# Changing a minibinder against a CheW-like domain

The target is a CheW-like domain-containing protein from unclassified Gemmatimonadota.

Target sequence: MTALRLLLFRCGEQLFAVEAGTVREIIAASPPTRVPGAADAVRGLINVRGTLVTVIDAAAAIGVAIARRGAGSVILVERGARPVGLLVDEVLTDALLEPLLP

Starting binder: MAEPAREFILRPREDVDFDGRGIYISLLDPDAPLMIAERGPDGQLIARQYSREEFARLPRRDREIMERFARVIREAFERQ

The two are predicted to dock like this:
Amino acid sequence: MTALRLLLFRCGEQLFAVEAGTVREIIAASPPTRVPGAADAVRGLINVRGTLVTVIDAAAAIGVAIARRGAGSVILVERGARPVGLLVDEVLTDALLEPLLP
Amino acid sequence: MAEPAREFILRPREDVDFDGRGIYISLLDPDAPLMIAERGPDGQLIARQYSREEFARLPRRDREIMERFARVIREAFERQ
Repeated sequence: MTALRLLLFRCGEQLFAVEAGTVREIIAASPPTRVPGAADAVRGLINVRGTLVTVIDAAAAIGVAIARRGAGSVILVERGARPVGLLVDEVLTDALLEPLLP
Repeated sequence: MAEPAREFILRPREDVDFDGRGIYISLLDPDAPLMIAERGPDGQLIARQYSREEFARLPRRDREIMERFARVIREAFERQ
């Protein structure tokens, strides 16, 4: 395996990483339109340049109790037709993940 | 004979500030193992893959966070 680029972010006291290649863009959080009856972790929909994007509160979905200090950031992740927004407390930096070989 | 754990170096572009609780890593491959990166004795971040047996021995909080994180990522991509 060669190097893999990750994006690091924080929800509560925990740090997380996802593959950077799946990240379409990072935008400042904005109030989503609520969807009645949606799961608790689904915050609602936002309009990103004409595309409706579901926003999932990552901390709520993971079950960490810590709320963000400010509005947070939305990471638009995509592996196909339509992105999904992950609301996180803070986006940190990208990183390289490299095998530690003998 | 036990297979050695797979380890990786995580090299952030900028130093990350965390209190030593580790960094949870989820890859897109639905069968990819989950990883936790921790600061090693030399200050570098070392990510370690966990076998199923090793994962089962992690504290309950770590297991729950990692399972839910992996589910969030998987579901985000399957809804597309």

All structures and binding outcomes here are predictions, untested by experiment.

## Lysine in place of Ile23, tyrosine in place of Leu27

How do these binder changes affect recognition of the target? Predicted recognition suffers, so the starting design remains the template.

Both lie in the binder's second strand. Ile23 rests on target Leu15 and Phe16, a greasy patch that probably suits lysine poorly, and neighbouring Tyr24 loses its backbone hydrogen bond to target Ala17. Tyr27 keeps target Leu4 but trades Glu19 for Leu6.

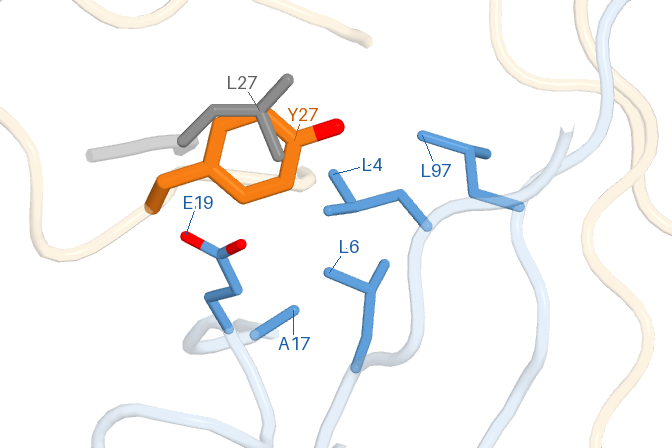
Tyrosine in place of Leu27 near target Leu4, Leu6 and Glu19, with the old side chain gray, the new one orange and target residues blue. Here and below, any dashes link polar atoms that lie close in one sampled model; only those that persist from model to model count as bonds in the text.

## Leucine in place of Ile25, histidine in place of Phe69, leucine in place of Ile73

Is this mutant expected to keep, gain or lose binding? It is likely to lose binding.

In the binder's second helix, Phe69 nestles among target Phe9, Phe16, Val18 and Ile62. Smaller, more polar histidine leaves them, while Leu73 lets go of target Val18. On the second strand, Leu25 loses target Leu6. Any of these nonpolar losses could be responsible.

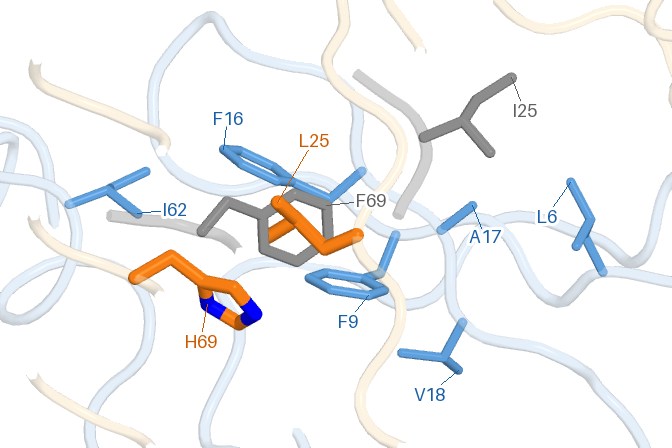
Histidine in place of Phe69 and leucine in place of Ile25, with target Leu6, Phe9, Phe16 and Ile62.

## Arginine in place of Glu14 and of Gly22

Are these changes favourable for binding? They are predicted to be neutral, and the template stays.

Both loop positions only graze the target. Arg14 adds a hydrogen bond to the backbone of target Leu92 and leans on Thr93, while Arg22 hardly reaches target Leu15. Such peripheral contacts seem to matter little.

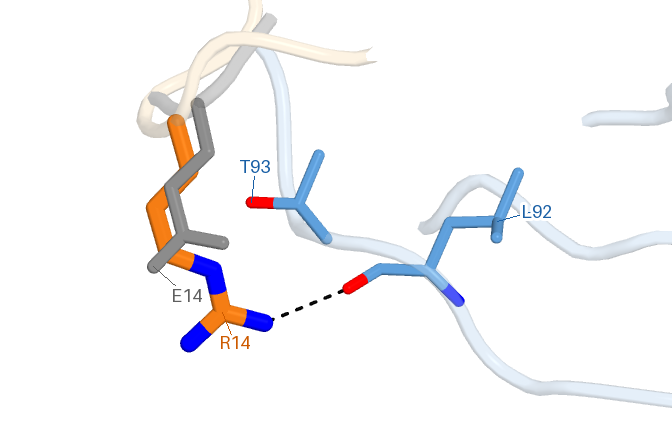
Arginine in place of Glu14, with target Leu92 and Thr93.

## Aspartate in place of Ile23, leucine in place of Ile73, tyrosine in place of Phe77

What happens to recognition here? It suffers in the model.

Asp23 withdraws from target Leu15 and Phe16 and lies near target Glu13, a like charge. Leu73 again loses target Val18. Late in the helix, Phe77 touches target Thr22, Val77, Glu78 and Arg79, but tyrosine retains only Arg79. A new salt bridge from binder Asp29 to that arginine apparently cannot compensate.

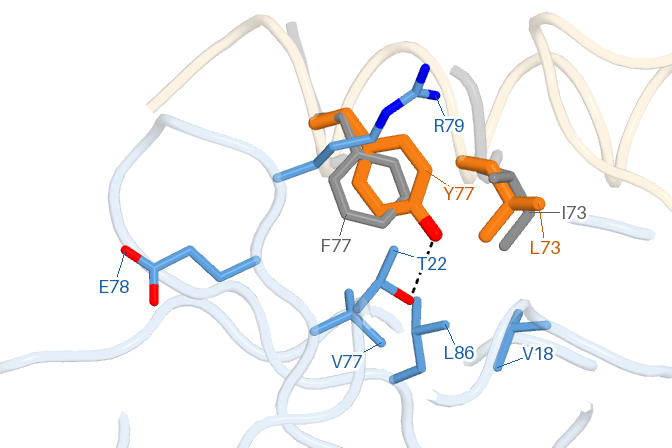
Tyrosine in place of Phe77 and leucine in place of Ile73, with target Val18, Thr22, Val77 and Arg79.

## Serine in place of Met1, arginine in place of Ile9

Should we expect binding to hold, rise or fall? It is predicted to rise, and this mutant becomes the template.

Binder position 1 has no lasting target contact either way. In the first strand, Arg9 preserves isoleucine's backbone hydrogen bond to target Glu98 and its contact with Leu100. A positive charge may suit that glutamate's surroundings, but the contacts do not clearly explain the gain.

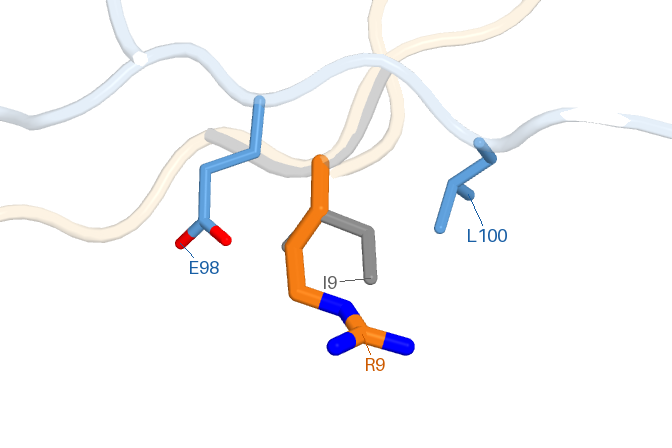
Arginine in place of Ile9, with target Glu98 and Leu100.

## Tyrosine in place of Phe8, leucine in place of Pro12, tyrosine in place of Leu27

Does this combination favour binding? No, it is predicted to be unfavourable.

On the first strand, Tyr8 still covers target Leu97, Glu98 and Pro99, while Leu12 keeps target Leu8 but loses Ala95. Tyr27 swaps target Glu19 for Leu97, and binder Leu28 also stops resting on Glu19. Tyr27 has now appeared in two setbacks, though never alone.

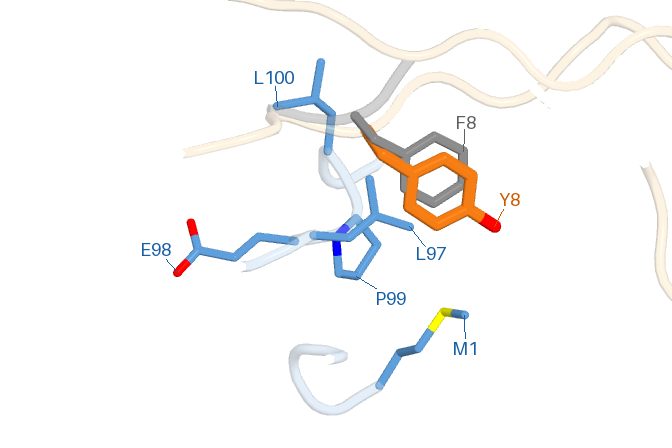
Tyrosine in place of Phe8, with target Leu97, Glu98 and Pro99.

## Isoleucine in place of Leu28, methionine in place of Glu78

How well does this mutant recognise the target? Predicted recognition looks essentially the same, so neither change is kept.

In the loop after the second strand, similarly sized Ile28 reproduces leucine's contacts with target Glu19, Thr22 and Arg79. Binder position 78, in the helix, stays clear of the target.

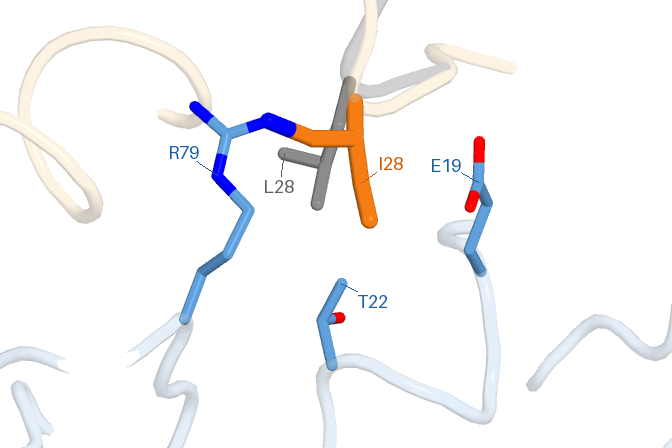
Isoleucine in place of Leu28, with target Glu19, Thr22 and Arg79.

## Phenylalanine in place of Pro12, valine in place of Phe69

Is binding likely to be kept, gained or lost? The prediction is a loss.

Phe12 holds target Leu8 but not Ala95. Val69 merely brushes target Ile62 and misses the rest of phenylalanine's pocket. Valine is nonpolar too, so size probably matters here as well as greasiness.

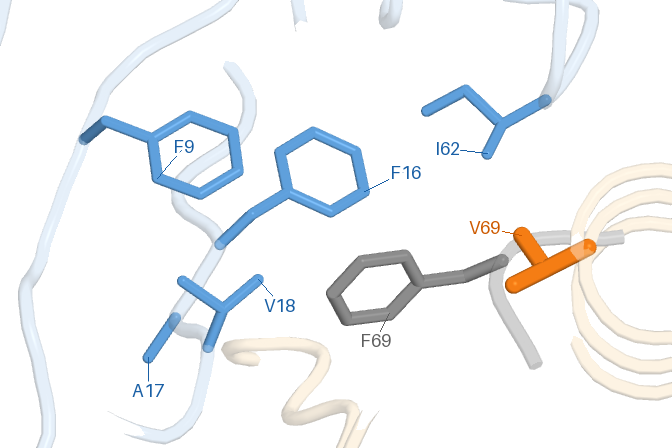
Valine in place of Phe69, with target Phe9, Phe16, Val18 and Ile62.

## Leucine in place of Glu7, tryptophan in place of Tyr24, arginine in place of Glu78

Do these changes help binding? Their predicted effect is neutral, and the template stands.

Leu7 retains the backbone bond to target Leu100 and adds packing there. Trp24 preserves the strand pairing with target Leu15 and Ala17, still touches Phe16 and hydrogen-bonds to Gln14. Arg78 finds no partner. The intact pairing may explain the tolerance.

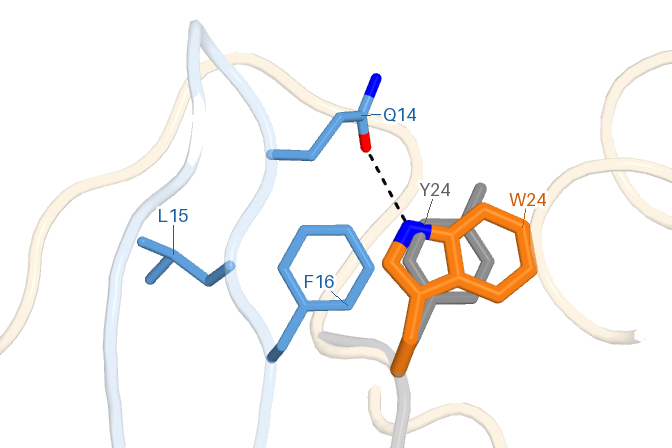
Tryptophan in place of Tyr24, with target Gln14, Leu15 and Phe16.

## Glycine in place of Arg11, methionine in place of Arg13, alanine in place of Leu27

What do these changes do to recognition? It is predicted to suffer.

Gly11 keeps the first strand's backbone bond to target Leu96 but cannot form arginine's salt bridge with Glu98. In the following loop, Met13 abandons both the salt bridge and the backbone bond to target Asp94, settling on Leu8 and Ala95. Ala27 loses target Leu4. Removing positive partners from this acidic stretch plausibly contributes.

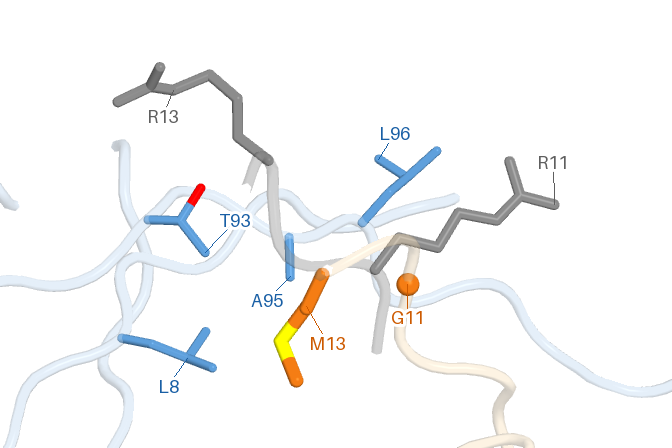
Methionine in place of Arg13 and glycine in place of Arg11, with target Leu8, Ala95 and Leu96 and the old binder overlaid on the new pose.

## Alanine in place of Ser26, proline in place of Leu28, leucine in place of Phe77

Would this mutant keep, gain or lose binding? It is expected to gain, and becomes the template.

Ala26 maintains the strand's bond to target Ala17. Pro28 still rests on target Glu19 and Thr22, but the backbone hydrogen bond moves from Glu19 to Arg79. Leu77 keeps phenylalanine's partners, and binder Gln80 gains a bond to the backbone of target Gly80, although Leu27 loses its packing. Proline may stiffen the loop helpfully, but no single change can be credited.

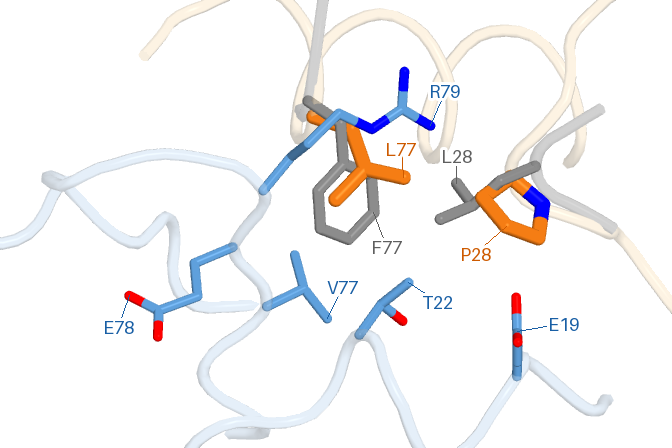
Leucine in place of Phe77 and proline in place of Leu28, with target Glu19, Thr22, Val77 and Arg79.

## Proline in place of Ala5, leucine in place of Pro12, arginine in place of Glu14

Is this set favourable for binding? It is computed to be neutral and is not carried forward.

Loop position 5 stays off the target. Leu12 gives up target Ala95, while Arg14 gains a backbone bond to target Thr93. Binder Val16 shifts from target Leu8 and Leu15 to Leu92. These exchanges may roughly cancel.

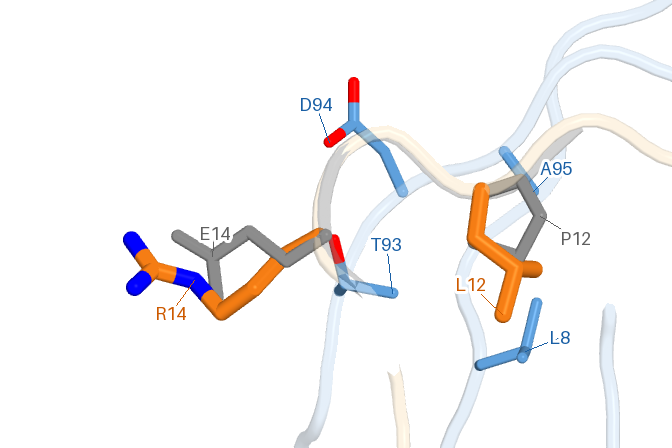
Leucine in place of Pro12 and arginine in place of Glu14, with target Leu8, Thr93 and Ala95.

## Phenylalanine in place of Ala26, glutamate in place of Val72

How does recognition respond? Modelled recognition suffers.

Phe26 keeps the bond to target Ala17 and reaches Phe16, but binder Phe69 loses that same residue and Ile73 loses target Val18. The added ring may crowd the helix. Glu72 still touches target Ala61, now putting a charge against a nonpolar residue, which could also hurt.

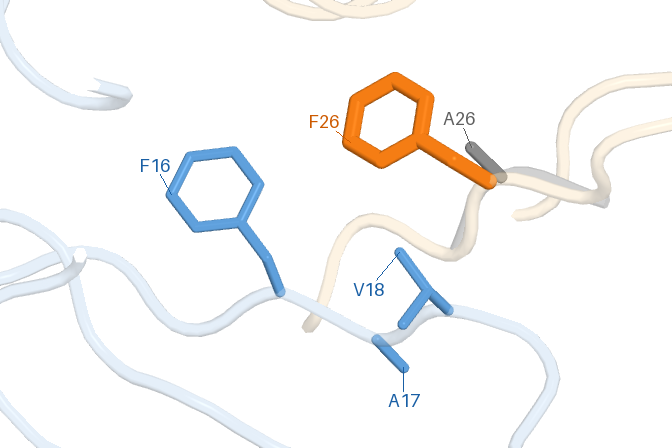
Phenylalanine in place of Ala26, with target Phe16, Ala17 and Val18.

## Leucine in place of Pro12, arginine in place of Glu14

Is this pair expected to keep, gain or lose binding? It is likely to keep it, and the template is unchanged.

Again Leu12 releases target Ala95 and Arg14 bonds to target Thr93. The result matches the earlier mutant that also carried Pro5, suggesting that proline contributes little.

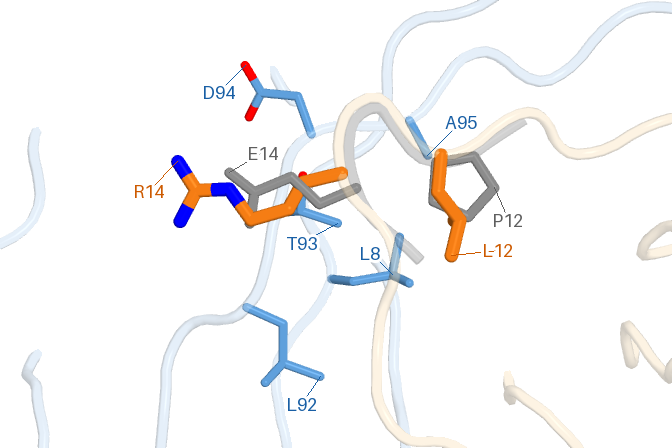
Leucine in place of Pro12 and arginine in place of Glu14, with target Leu8, Leu92, Thr93 and Ala95.

## Leucine in place of Pro12, glycine in place of Ala32

Are these favourable changes? In the prediction they neither help nor harm, so neither is adopted.

Leu12 again holds target Leu8 without Ala95, and loop position 32 remains out of contact. Binder Glu14 now makes the backbone bond to target Thr93, so that bond does not need arginine.

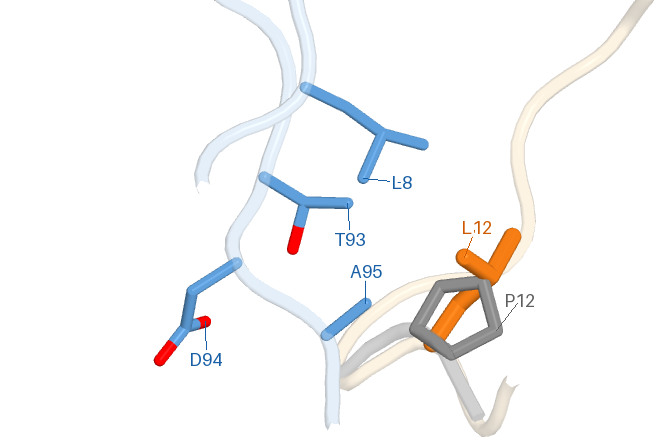
Leucine in place of Pro12, with target Leu8, Thr93 and Ala95.

## Glutamine in place of Ile25, valine in place of Phe69

What is the effect on recognition? Predicted recognition suffers badly.

Polar Gln25 loses target Leu6 and scarcely meets Ala17. Val69 reaches target Phe16 and Ile62 but not Phe9 or Val18, and binder Pro28 comes away from target Glu19 and Thr22. Weakening the nonpolar anchors of both strand and helix probably explains the large drop.

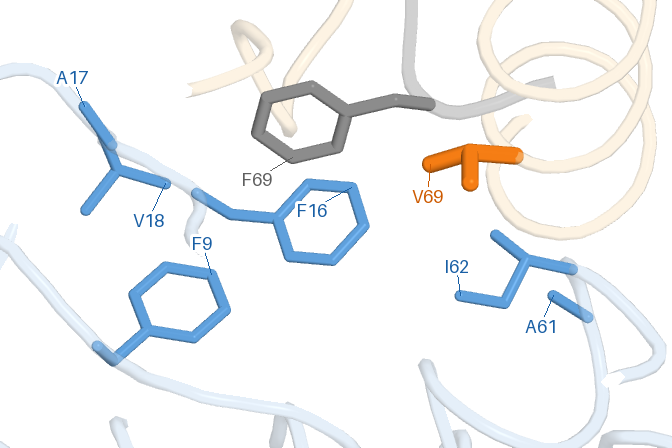
Valine in place of Phe69, with target Phe9, Phe16, Val18 and Ile62.

## Aspartate in place of Ile25, isoleucine in place of Ala26, arginine in place of Ala76

Is binding expected to hold, rise or fall? It is predicted to fall sharply.

Asp25 brings a charge to a nonpolar site and loses target Leu6. Bulkier Ile26 forfeits the backbone bond to target Ala17, and Pro28 again slips off target Glu19 and Thr22. In the helix, Arg76 trades target Val84 for Ile56. The disturbed strand pairing is a likely contributor.

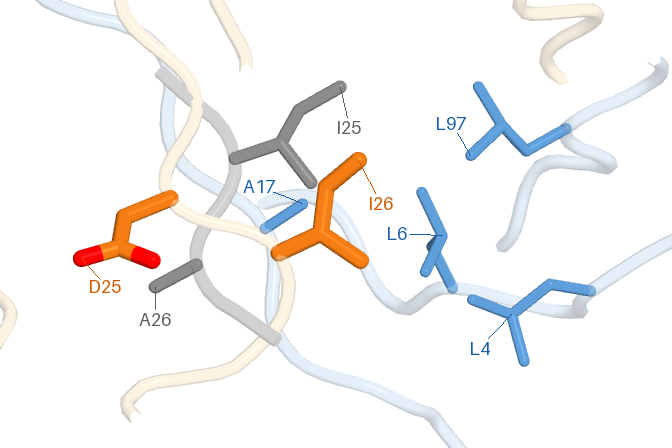
Isoleucine in place of Ala26 and aspartate in place of Ile25, with target Leu4, Leu6 and Ala17.

## The overall best design

The best design carries Ser1, Arg9, Ala26, Pro28 and Leu77. Its modelled interface is confident and better than the starting one, with Arg9 now forming a salt bridge to target Glu98.

Final binder: SAEPAREFRLRPREDVDFDGRGIYIALPDPDAPLMIAERGPDGQLIARQYSREEFARLPRRDREIMERFARVIREALERQ

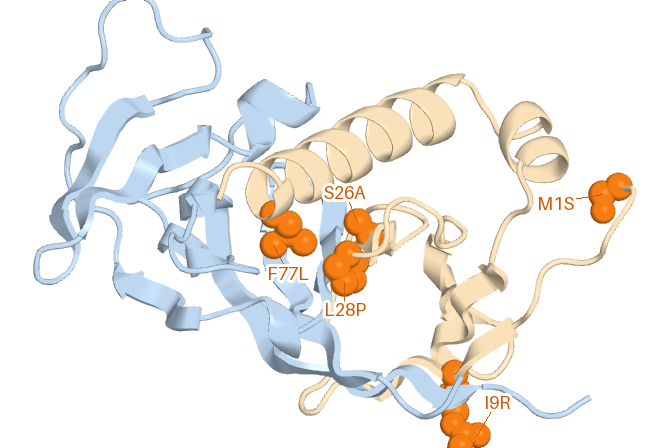
The final complex, with the target pale blue, the binder pale orange and side chains that differ from the start as orange spheres.

## What this target wants

The predictions favour a binder that pairs its backbone with two target strands: binder residues 7 to 13 along target Asp94 to Leu100, and binder residues 24 and 26 along target Leu15 and Ala17. Arginines at binder positions 9, 11 and 13 suit the acidic first stretch.

They also favour nonpolar anchors, chiefly isoleucine at binder positions 23, 25 and 73 and a large phenylalanine at 69. Position 26 does best small, while Pro28 and Leu77 fit around target Thr22 and Arg79. Binder positions 5, 12, 14, 32 and 78 look tolerant.

Avoid polar or charged side chains at binder positions 23 and 25, a smaller residue at 69, bulk at 26, and probably tyrosine at 27. These changes all came in combinations, so their individual costs remain inferences.